The target, a protein adenylyltransferase or possibly one domain of it, had this sequence: MSTKESIIDKLRGELPYLKQKFKIKKIGLFGSYIRGEQRDESDVDIFMEFEKPIGLEFMDLIDYLENLLEKKVDILTPEGINSIRIEQIARNIERSIVYV

The starting binder, a nanobody, had this sequence: EVQLVESGGGVVQPGRSLRLSCAASGFTISHFFMHWVRQAPGKGLEWIGNISRRGFLLYNPSLKSLVTISRDDSTNTLYLQMNSLRAEDTAIYYCARTGPSGGDDDDDGGRYWGKGTLVTVSS

In silico complex, binder last:
Amino acid sequence: MSTKESIIDKLRGELPYLKQKFKIKKIGLFGSYIRGEQRDESDVDIFMEFEKPIGLEFMDLIDYLENLLEKKVDILTPEGINSIRIEQIARNIERSIVYV
Amino acid sequence: EVQLVESGGGVVQPGRSLRLSCAASGFTISHFFMHWVRQAPGKGLEWIGNISRRGFLLYNPSLKSLVTISRDDSTNTLYLQMNSLRAEDTAIYYCARTGPSGGDDDDDGGRYWGKGTLVTVSS
């Protein structure tokens, strides 16, 4: 079973590449992996902030991360947080992010 | 067999709104990232935005104020709402699926594209 620490280690190892290739400003985890509630089939919930406007490369980023982590991922951005209709859910996610 | 079929395109006047649909079959739409991408005549592909597995939205910043992506899990359908359409929004609009499947739901992995639906914004 993958743990929060094992996911963070994989991301940290690739951080220079991710920042250069995909212009990532910040990357962190939230959700079940942070709460220790993950199952083997759980998605890895990743928070990302980008330095530059996102484009088609986002499709490649998804594939890259899932190959790296050997897990399904879900990706949330600051814009995505602002689109969450229930304000308290959005704020709880923001407070729970563990940055890489 | 994975299929994505876009519909709802056609000729529309500037300033009007249009909603496009993407009917998915052969997989469960909420198990993947779903994207809208367009290609204007003589131009390259332009990514519009996506909806994540859990429903998190991300948009191309240049289009954010003009579009809304949504998903109806009960009909396995992705939607693109476009408002205040302009001549430069004339394009073929595609839906696409990304994200390798590693789940236990028997969905096939990989990237798939629909054939597109043409939107022409013209007076």

The site spanned a helical face of the target and the strands beside it. Residues are numbered sequentially along each chain, without an antibody numbering scheme. Nothing here was measured: all structures and effects on binding are predictions.

On the helical face, target Leu56, Phe58, Met59 and Ile62 offered a hydrophobic surface, which the binder covered with residues including Phe33, His35, Val37, Trp47 and Trp113. Nearby, target Asp60 and Asp63 formed salt bridges with Arg111 of the binder's CDR3 loop. The CDR2 loop gathered around Asp74 on a target strand, reaching it through binder Ser52, Arg53, Arg54 and Phe56. Each variant was made from the best design so far, the incumbent, and compared with it.

The first variant combined R53S, D105I and R111F, and the predicted consequence for binding was a loss. Binder Arg53, Asp105 and Arg111 had formed salt bridges with target Glu66, Lys72 and the Asp60/Asp63 pair, respectively. The new serine hydrogen-bonded to target Asp43 and Asp74, the isoleucine found no lasting partner, and the phenylalanine kept only the packing against target Met59. Giving up charge pairs on a largely acidic surface probably hurt, although the cost could not be assigned to any one substitution.

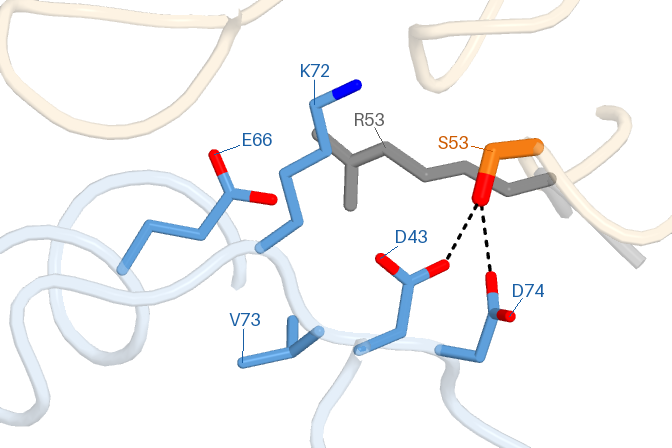
R53S is shown with the old side chain in gray, the new one in orange, and target Asp43, Glu66, Lys72, Val73 and Asp74 in blue. Here and below, any dashes link polar atoms that lie close in one sampled model; some don't hold up in repeat predictions, and the text doesn't count them.

The binder with H35E was predicted to bind about as well as the incumbent, and the substitution was not kept. Glutamate lay against target Met59, as the CDR1 histidine had. Binder Phe33 lost touch with target Val73, and binder Trp47 with target Ile54 and Phe58, at no evident cost. Contact with the methionine apparently did not require a ring at this position.

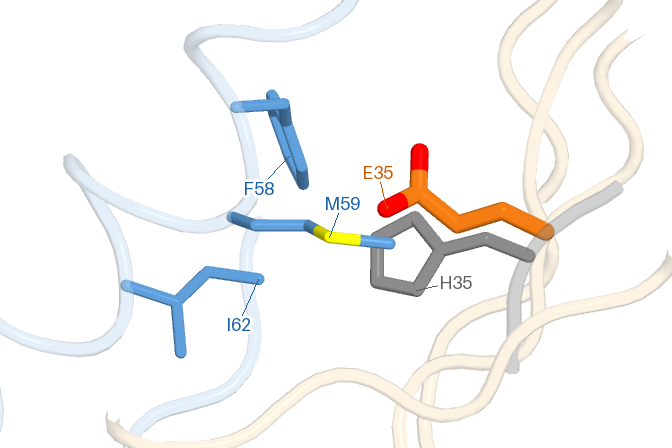
H35E is shown with target Phe58, Met59 and Ile62.

The variant carrying F33W underperformed the incumbent in predicted binding. In CDR1, Phe33 had rested against target Phe58, Ile62, Val73, Asp74 and Ile75. Tryptophan kept most of that packing and added a hydrogen bond to the backbone of target Val73. However, binder Arg53 and Arg54 lost their backbone hydrogen bonds to target Asp74, and binder Leu58 parted from target Ile54. The larger ring may have made room for itself at the expense of CDR2, which is why a new bond has to be weighed against changes around it.

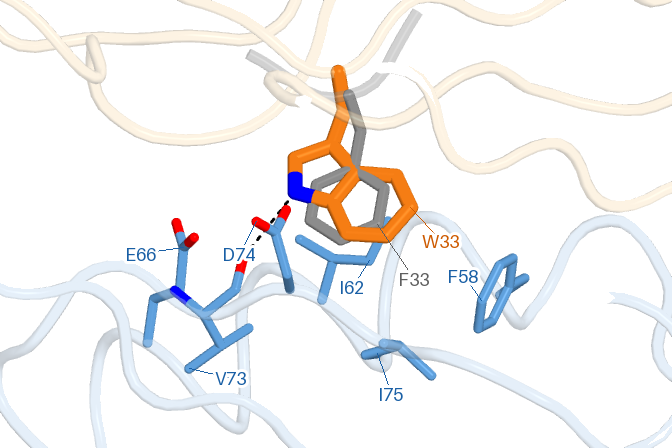
F33W is shown with target Phe58, Ile62, Glu66, Val73, Asp74 and Ile75.

F56N was expected to make binding far weaker. Binder Phe56 had extended from CDR2 across target Phe30, Asp74 and Leu76, and with asparagine there the binder could not be placed reliably on the target. A short polar amide is a poor substitute for a ring against phenylalanine and leucine, so lost hydrophobic packing was the likely cause.

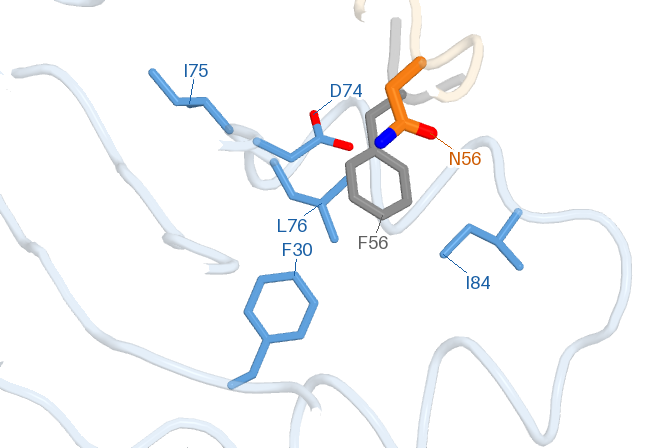
F56N is shown with target Phe30, Asp74, Ile75, Leu76 and Ile84.

Relative to the incumbent, S52V greatly weakened the modelled association. Binder Ser52 had hydrogen-bonded to target Asp74, whereas the valine variant had no dependable binding arrangement. Valine has no hydroxyl to offer an aspartate, and its branched side chain may also have crowded this part of CDR2.

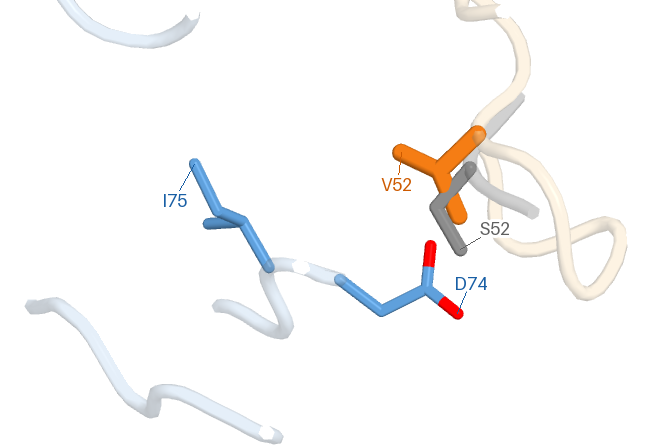
S52V is shown with target Asp74 and Ile75.

L57F, S101E and R111K together brought a loss in predicted binding. Binder Leu57 had only grazed the target around Gly80, and phenylalanine did no more. Binder Ser101 had brushed target Lys72, but glutamate made no stable contact despite its complementary charge. Lysine at binder position 111 preserved the salt bridges to target Asp60 and Asp63 and the packing on Met59, but lacked arginine's hydrogen bond to that methionine's backbone. That bond may have mattered, though this variant did not isolate it.

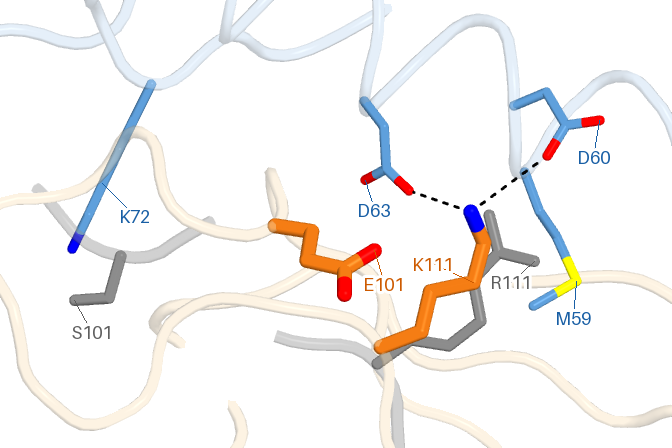
R111K and S101E are shown with target Met59, Asp60, Asp63 and Lys72.

With F33R, the design was predicted to be a far weaker binder than the incumbent. No trustworthy complex emerged, so the arginine's contacts were unknown. The original ring had lain against hydrophobic target residues such as Ile62 and Ile75, and burying a charge among them would probably have cost too much in lost hydration.

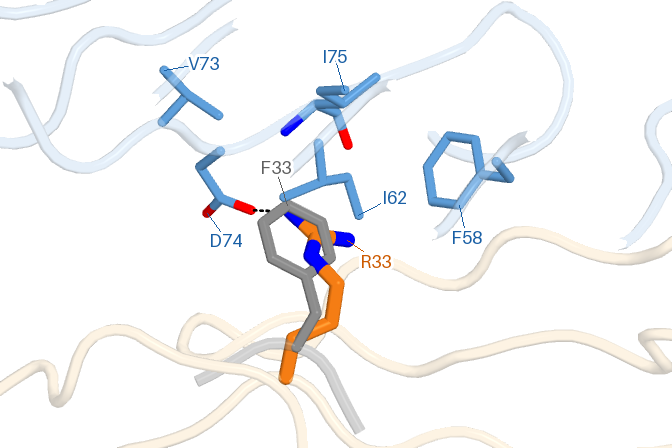
F33R is shown with target Phe58, Ile62, Val73, Asp74 and Ile75.

The variant carrying S52N fell far short of the incumbent in computed binding. The serine had bonded to target Asp74, but with asparagine the binder's position became uncertain. Since asparagine can also donate hydrogen bonds, polarity alone seemed insufficient here, and the donor's size and reach probably counted too.

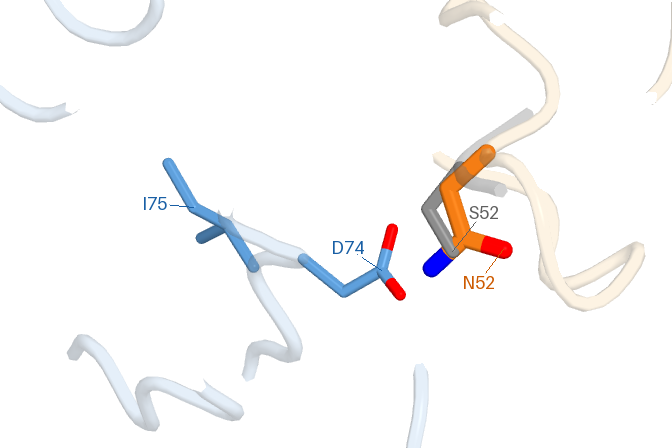
S52N is shown with target Asp74 and Ile75.

D108P was expected to make binding stronger, and this variant became the incumbent. Neither aspartate nor proline at this CDR3 position held any lasting contact with the target, and elsewhere binder Leu58 lost its packing on target Ile54. The contacts therefore did not explain the gain. Proline may have restrained the loop, or removing a negative charge may have eased the approach to an acidic site.

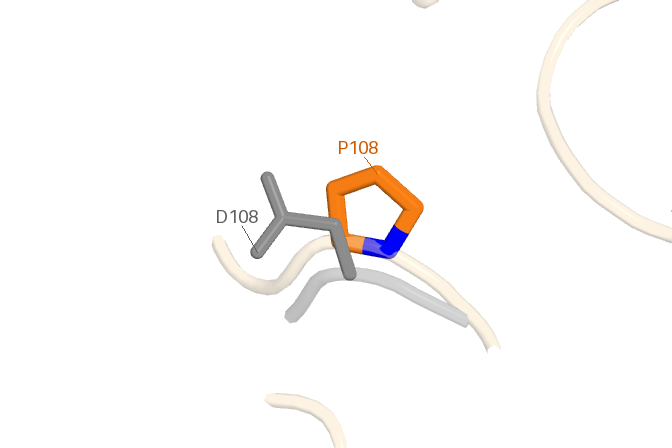
D108P is shown with no target residue near enough to draw.

Relative to the new incumbent, F33W, H35V and G99Y together sharply weakened the predicted association. Binder Phe33 and His35 had covered part of the hydrophobic face, while the backbone of binder Gly99 had bonded to target Asp63. The variant gave no reliable complex to inspect. Tryptophan had already been unfavorable alone, and shrinking the histidine or replacing a flexible glycine with a large ring could have added to the damage.

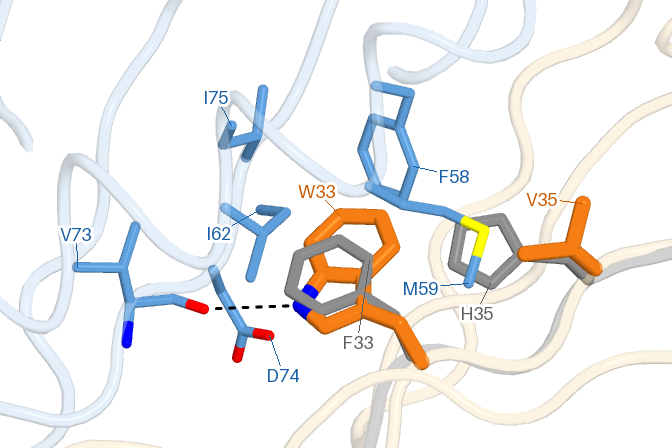
F33W and H35V are shown with target Phe58, Met59, Ile62, Val73, Asp74 and Ile75.

For S52G, the computed effect on binding was a large loss. Glycine only skimmed target Asp74, where serine had made a hydrogen bond. Binder Phe33 also lost target Phe58 and binder Leu58 lost target Glu79, and a new salt bridge from binder Asp104 to target Lys72 did not compensate. Because glycine cannot crowd its neighbors, this result suggested that the serine hydroxyl itself was valuable, although extra loop flexibility could also have contributed.

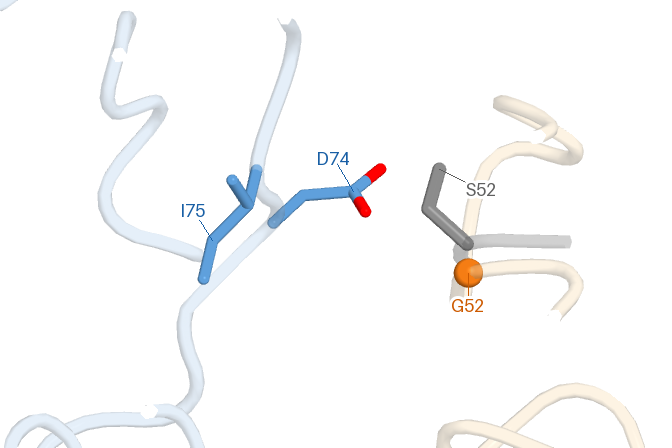
S52G is shown with target Asp74 and Ile75.

The binder with L58Y was predicted to bind more strongly than the incumbent and replaced it, carrying D108P along. Leucine at this CDR2 position had touched target Phe58, Thr77 and Glu79. Tyrosine kept those partners and also reached target Phe50. The gain came even though binder Phe33 and Asn50 lost contact with target Phe58, and binder Trp47 with target Ile54. A longer aromatic side chain with a polar tip plausibly suited this patch, where target rings lay beside polar residues.

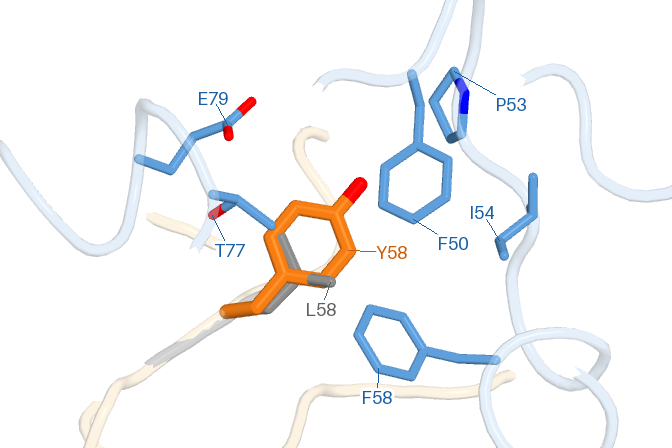
L58Y is shown with target Phe50, Pro53, Ile54, Phe58, Thr77 and Glu79.

The variant carrying S52R, A96W and P100E badly underperformed the incumbent in predicted binding, and its placement on the target was unresolved. It removed the serine that bonded to target Asp74, put a bulky ring where alanine had just reached target Met59, and set an acid where proline had met target Glu66. Any of these could have hurt, although the earlier results made the serine a natural suspect.

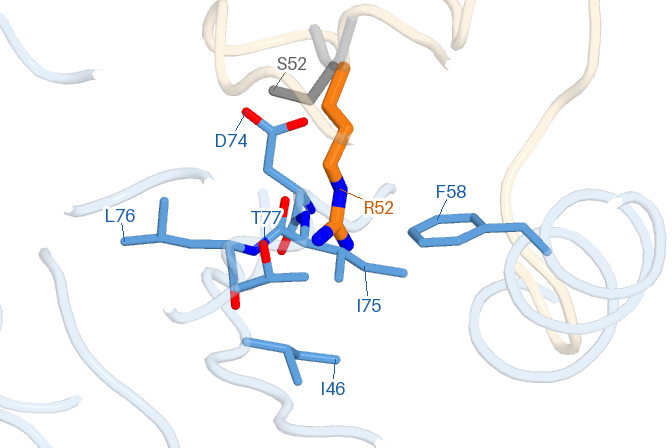
S52R is shown with target Ile46, Phe58, Asp74, Ile75, Leu76 and Thr77, with the variant overlaid on the earlier design's pose.

R54N, F56Y and P100R together produced a gain in predicted binding, and all were carried into the new incumbent. Binder Asn54 gave up arginine's salt bridge to target Asp45, but kept the packing and backbone bond to target Asp74 and added a side-chain hydrogen bond to it. Binder Tyr56 preserved the ring's contacts with target Phe30, Asp74 and Leu76. In CDR3, Pro100 had touched only target Glu66, whereas Arg100 also bonded to that residue through its backbone and stretched along target Glu70, Lys71 and Lys72. The added bonds and broader coverage could both have helped, but no substitution could be credited separately.

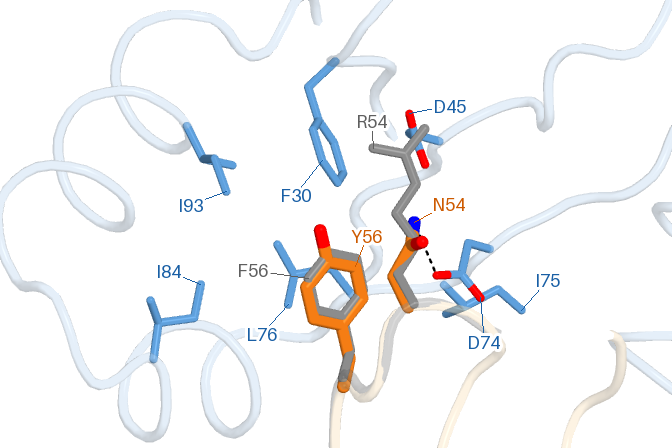
F56Y and R54N are shown with target Phe30, Asp45, Asp74, Ile75, Leu76, Ile84 and Ile93.

S52R on its own was expected to make binding far weaker. Arginine might look like a good partner for target Asp74, yet exchanging the hydrogen-bonding serine for it left no credible bound structure. Opposite charges help only when the side chain fits, and arginine was probably much too long for this position.

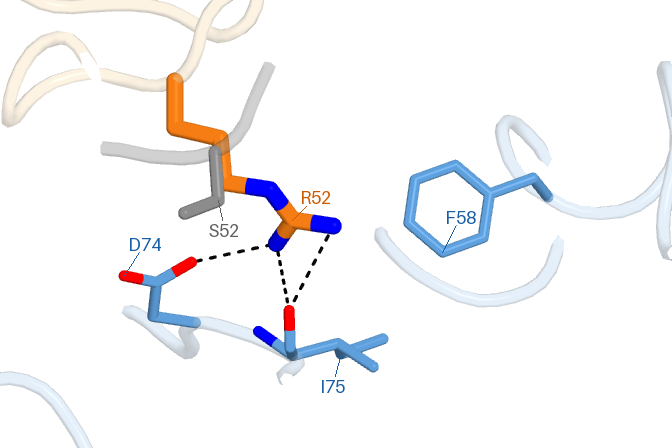
S52R is shown with target Phe58, Asp74 and Ile75.

Relative to the incumbent, S52V, L57H and R111Y greatly weakened the modelled association, and the new contacts could not be established. Binder Leu57 had been marginal to the interface, but tyrosine could not have reproduced the salt bridges from binder Arg111 to target Asp60 and Asp63. Since S52V had been severely damaging alone, the variant revealed little about its companions.

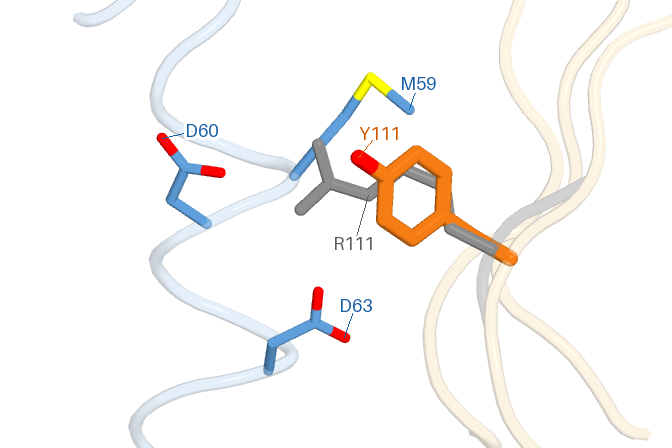
R111Y is shown with target Met59, Asp60 and Asp63, with the variant overlaid on the earlier design's pose.

With S52I, the design was predicted to be a far weaker binder than the incumbent. Isoleucine traded the hydrogen bond to target Asp74 for a glancing contact with Ile75. Binder Phe33 also came away from both of those target residues, and binder Arg53 lost its backbone bond to the aspartate. The spread of these losses suggested that the serine had helped seat its neighbors against the strand.

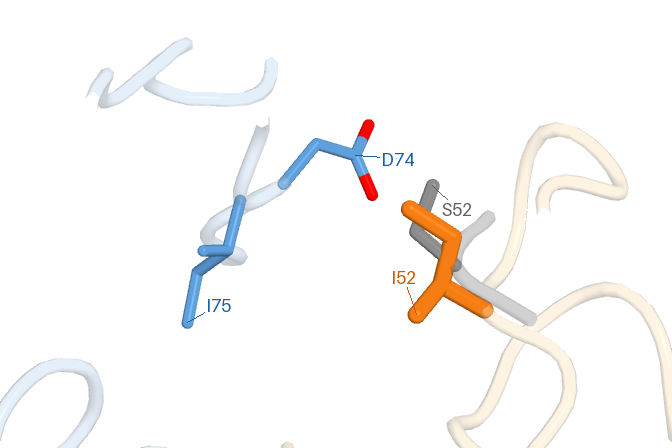
S52I is shown with target Asp74 and Ile75.

The variant carrying S101Q roughly matched the incumbent in predicted binding and was not kept. This CDR3 serine had scarcely reached target Lys72, and glutamine had no consistent partner. Binder Arg100 gained a hydrogen bond to the backbone of target Glu70, while binder Asp104 came against the similarly charged target Glu41. These changes may have offset each other, or may simply have been minor.

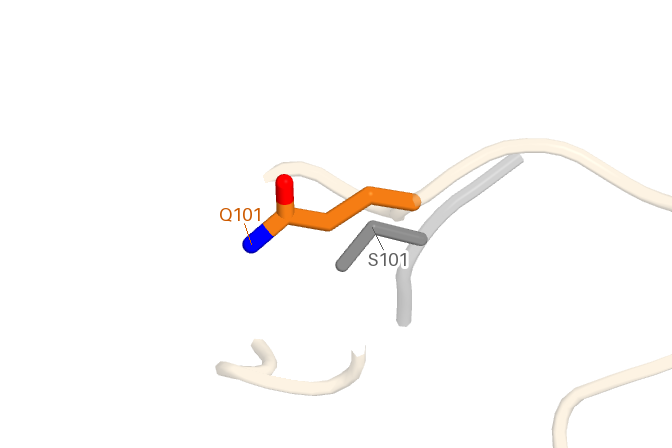
S101Q is shown with no target residue near enough to draw.

The best design overall carried R54N, F56Y, L58Y, P100R and D108P. It was predicted to bind far better than the starting nanobody, and its interface was modelled with confidence.

Its sequence was: EVQLVESGGGVVQPGRSLRLSCAASGFTISHFFMHWVRQAPGKGLEWIGNISRNGYLYYNPSLKSLVTISRDDSTNTLYLQMNSLRAEDTAIYYCARTGRSGGDDDDPGGRYWGKGTLVTVSS

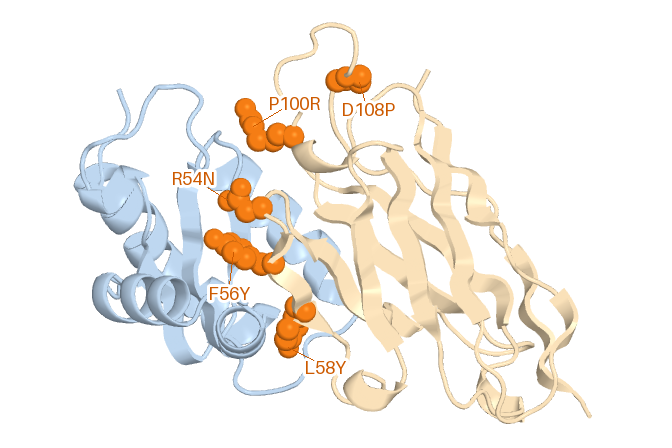
The whole final complex is shown with the target in pale blue, the binder in pale orange, and the side chains that differ from the start as orange spheres.

Against this target, the predictions favored a CDR2 loop fitted closely around target Asp74. The clearest preference was for a small hydroxyl side chain at binder position 52, since glycine, valine, isoleucine, asparagine and arginine all did far worse than serine. Binder Arg53 and Asn54 extended the hydrogen bonding to the same aspartate. Around that polar center, the predictions favored aromatic binder residues: phenylalanine over tryptophan or arginine at 33, phenylalanine or tyrosine over asparagine at 56, and tyrosine over leucine at 58.

On the helical face, the favored designs kept target Leu56 and Met59 covered with hydrophobic framework residues, including binder Val37, Trp47 and Trp113. The best also had binder Arg111 beside target Asp60 and Asp63 and binder Arg100 beside target Glu66, although those binder positions were changed only in combinations. Proline was favored at binder position 108 without touching the target, while H35E and S101Q made little difference. The changes to avoid, according to the predictions, were replacing binder Ser52, adding bulk or charge at 33, removing the ring at 56 and, less certainly, stripping away several salt bridges at once.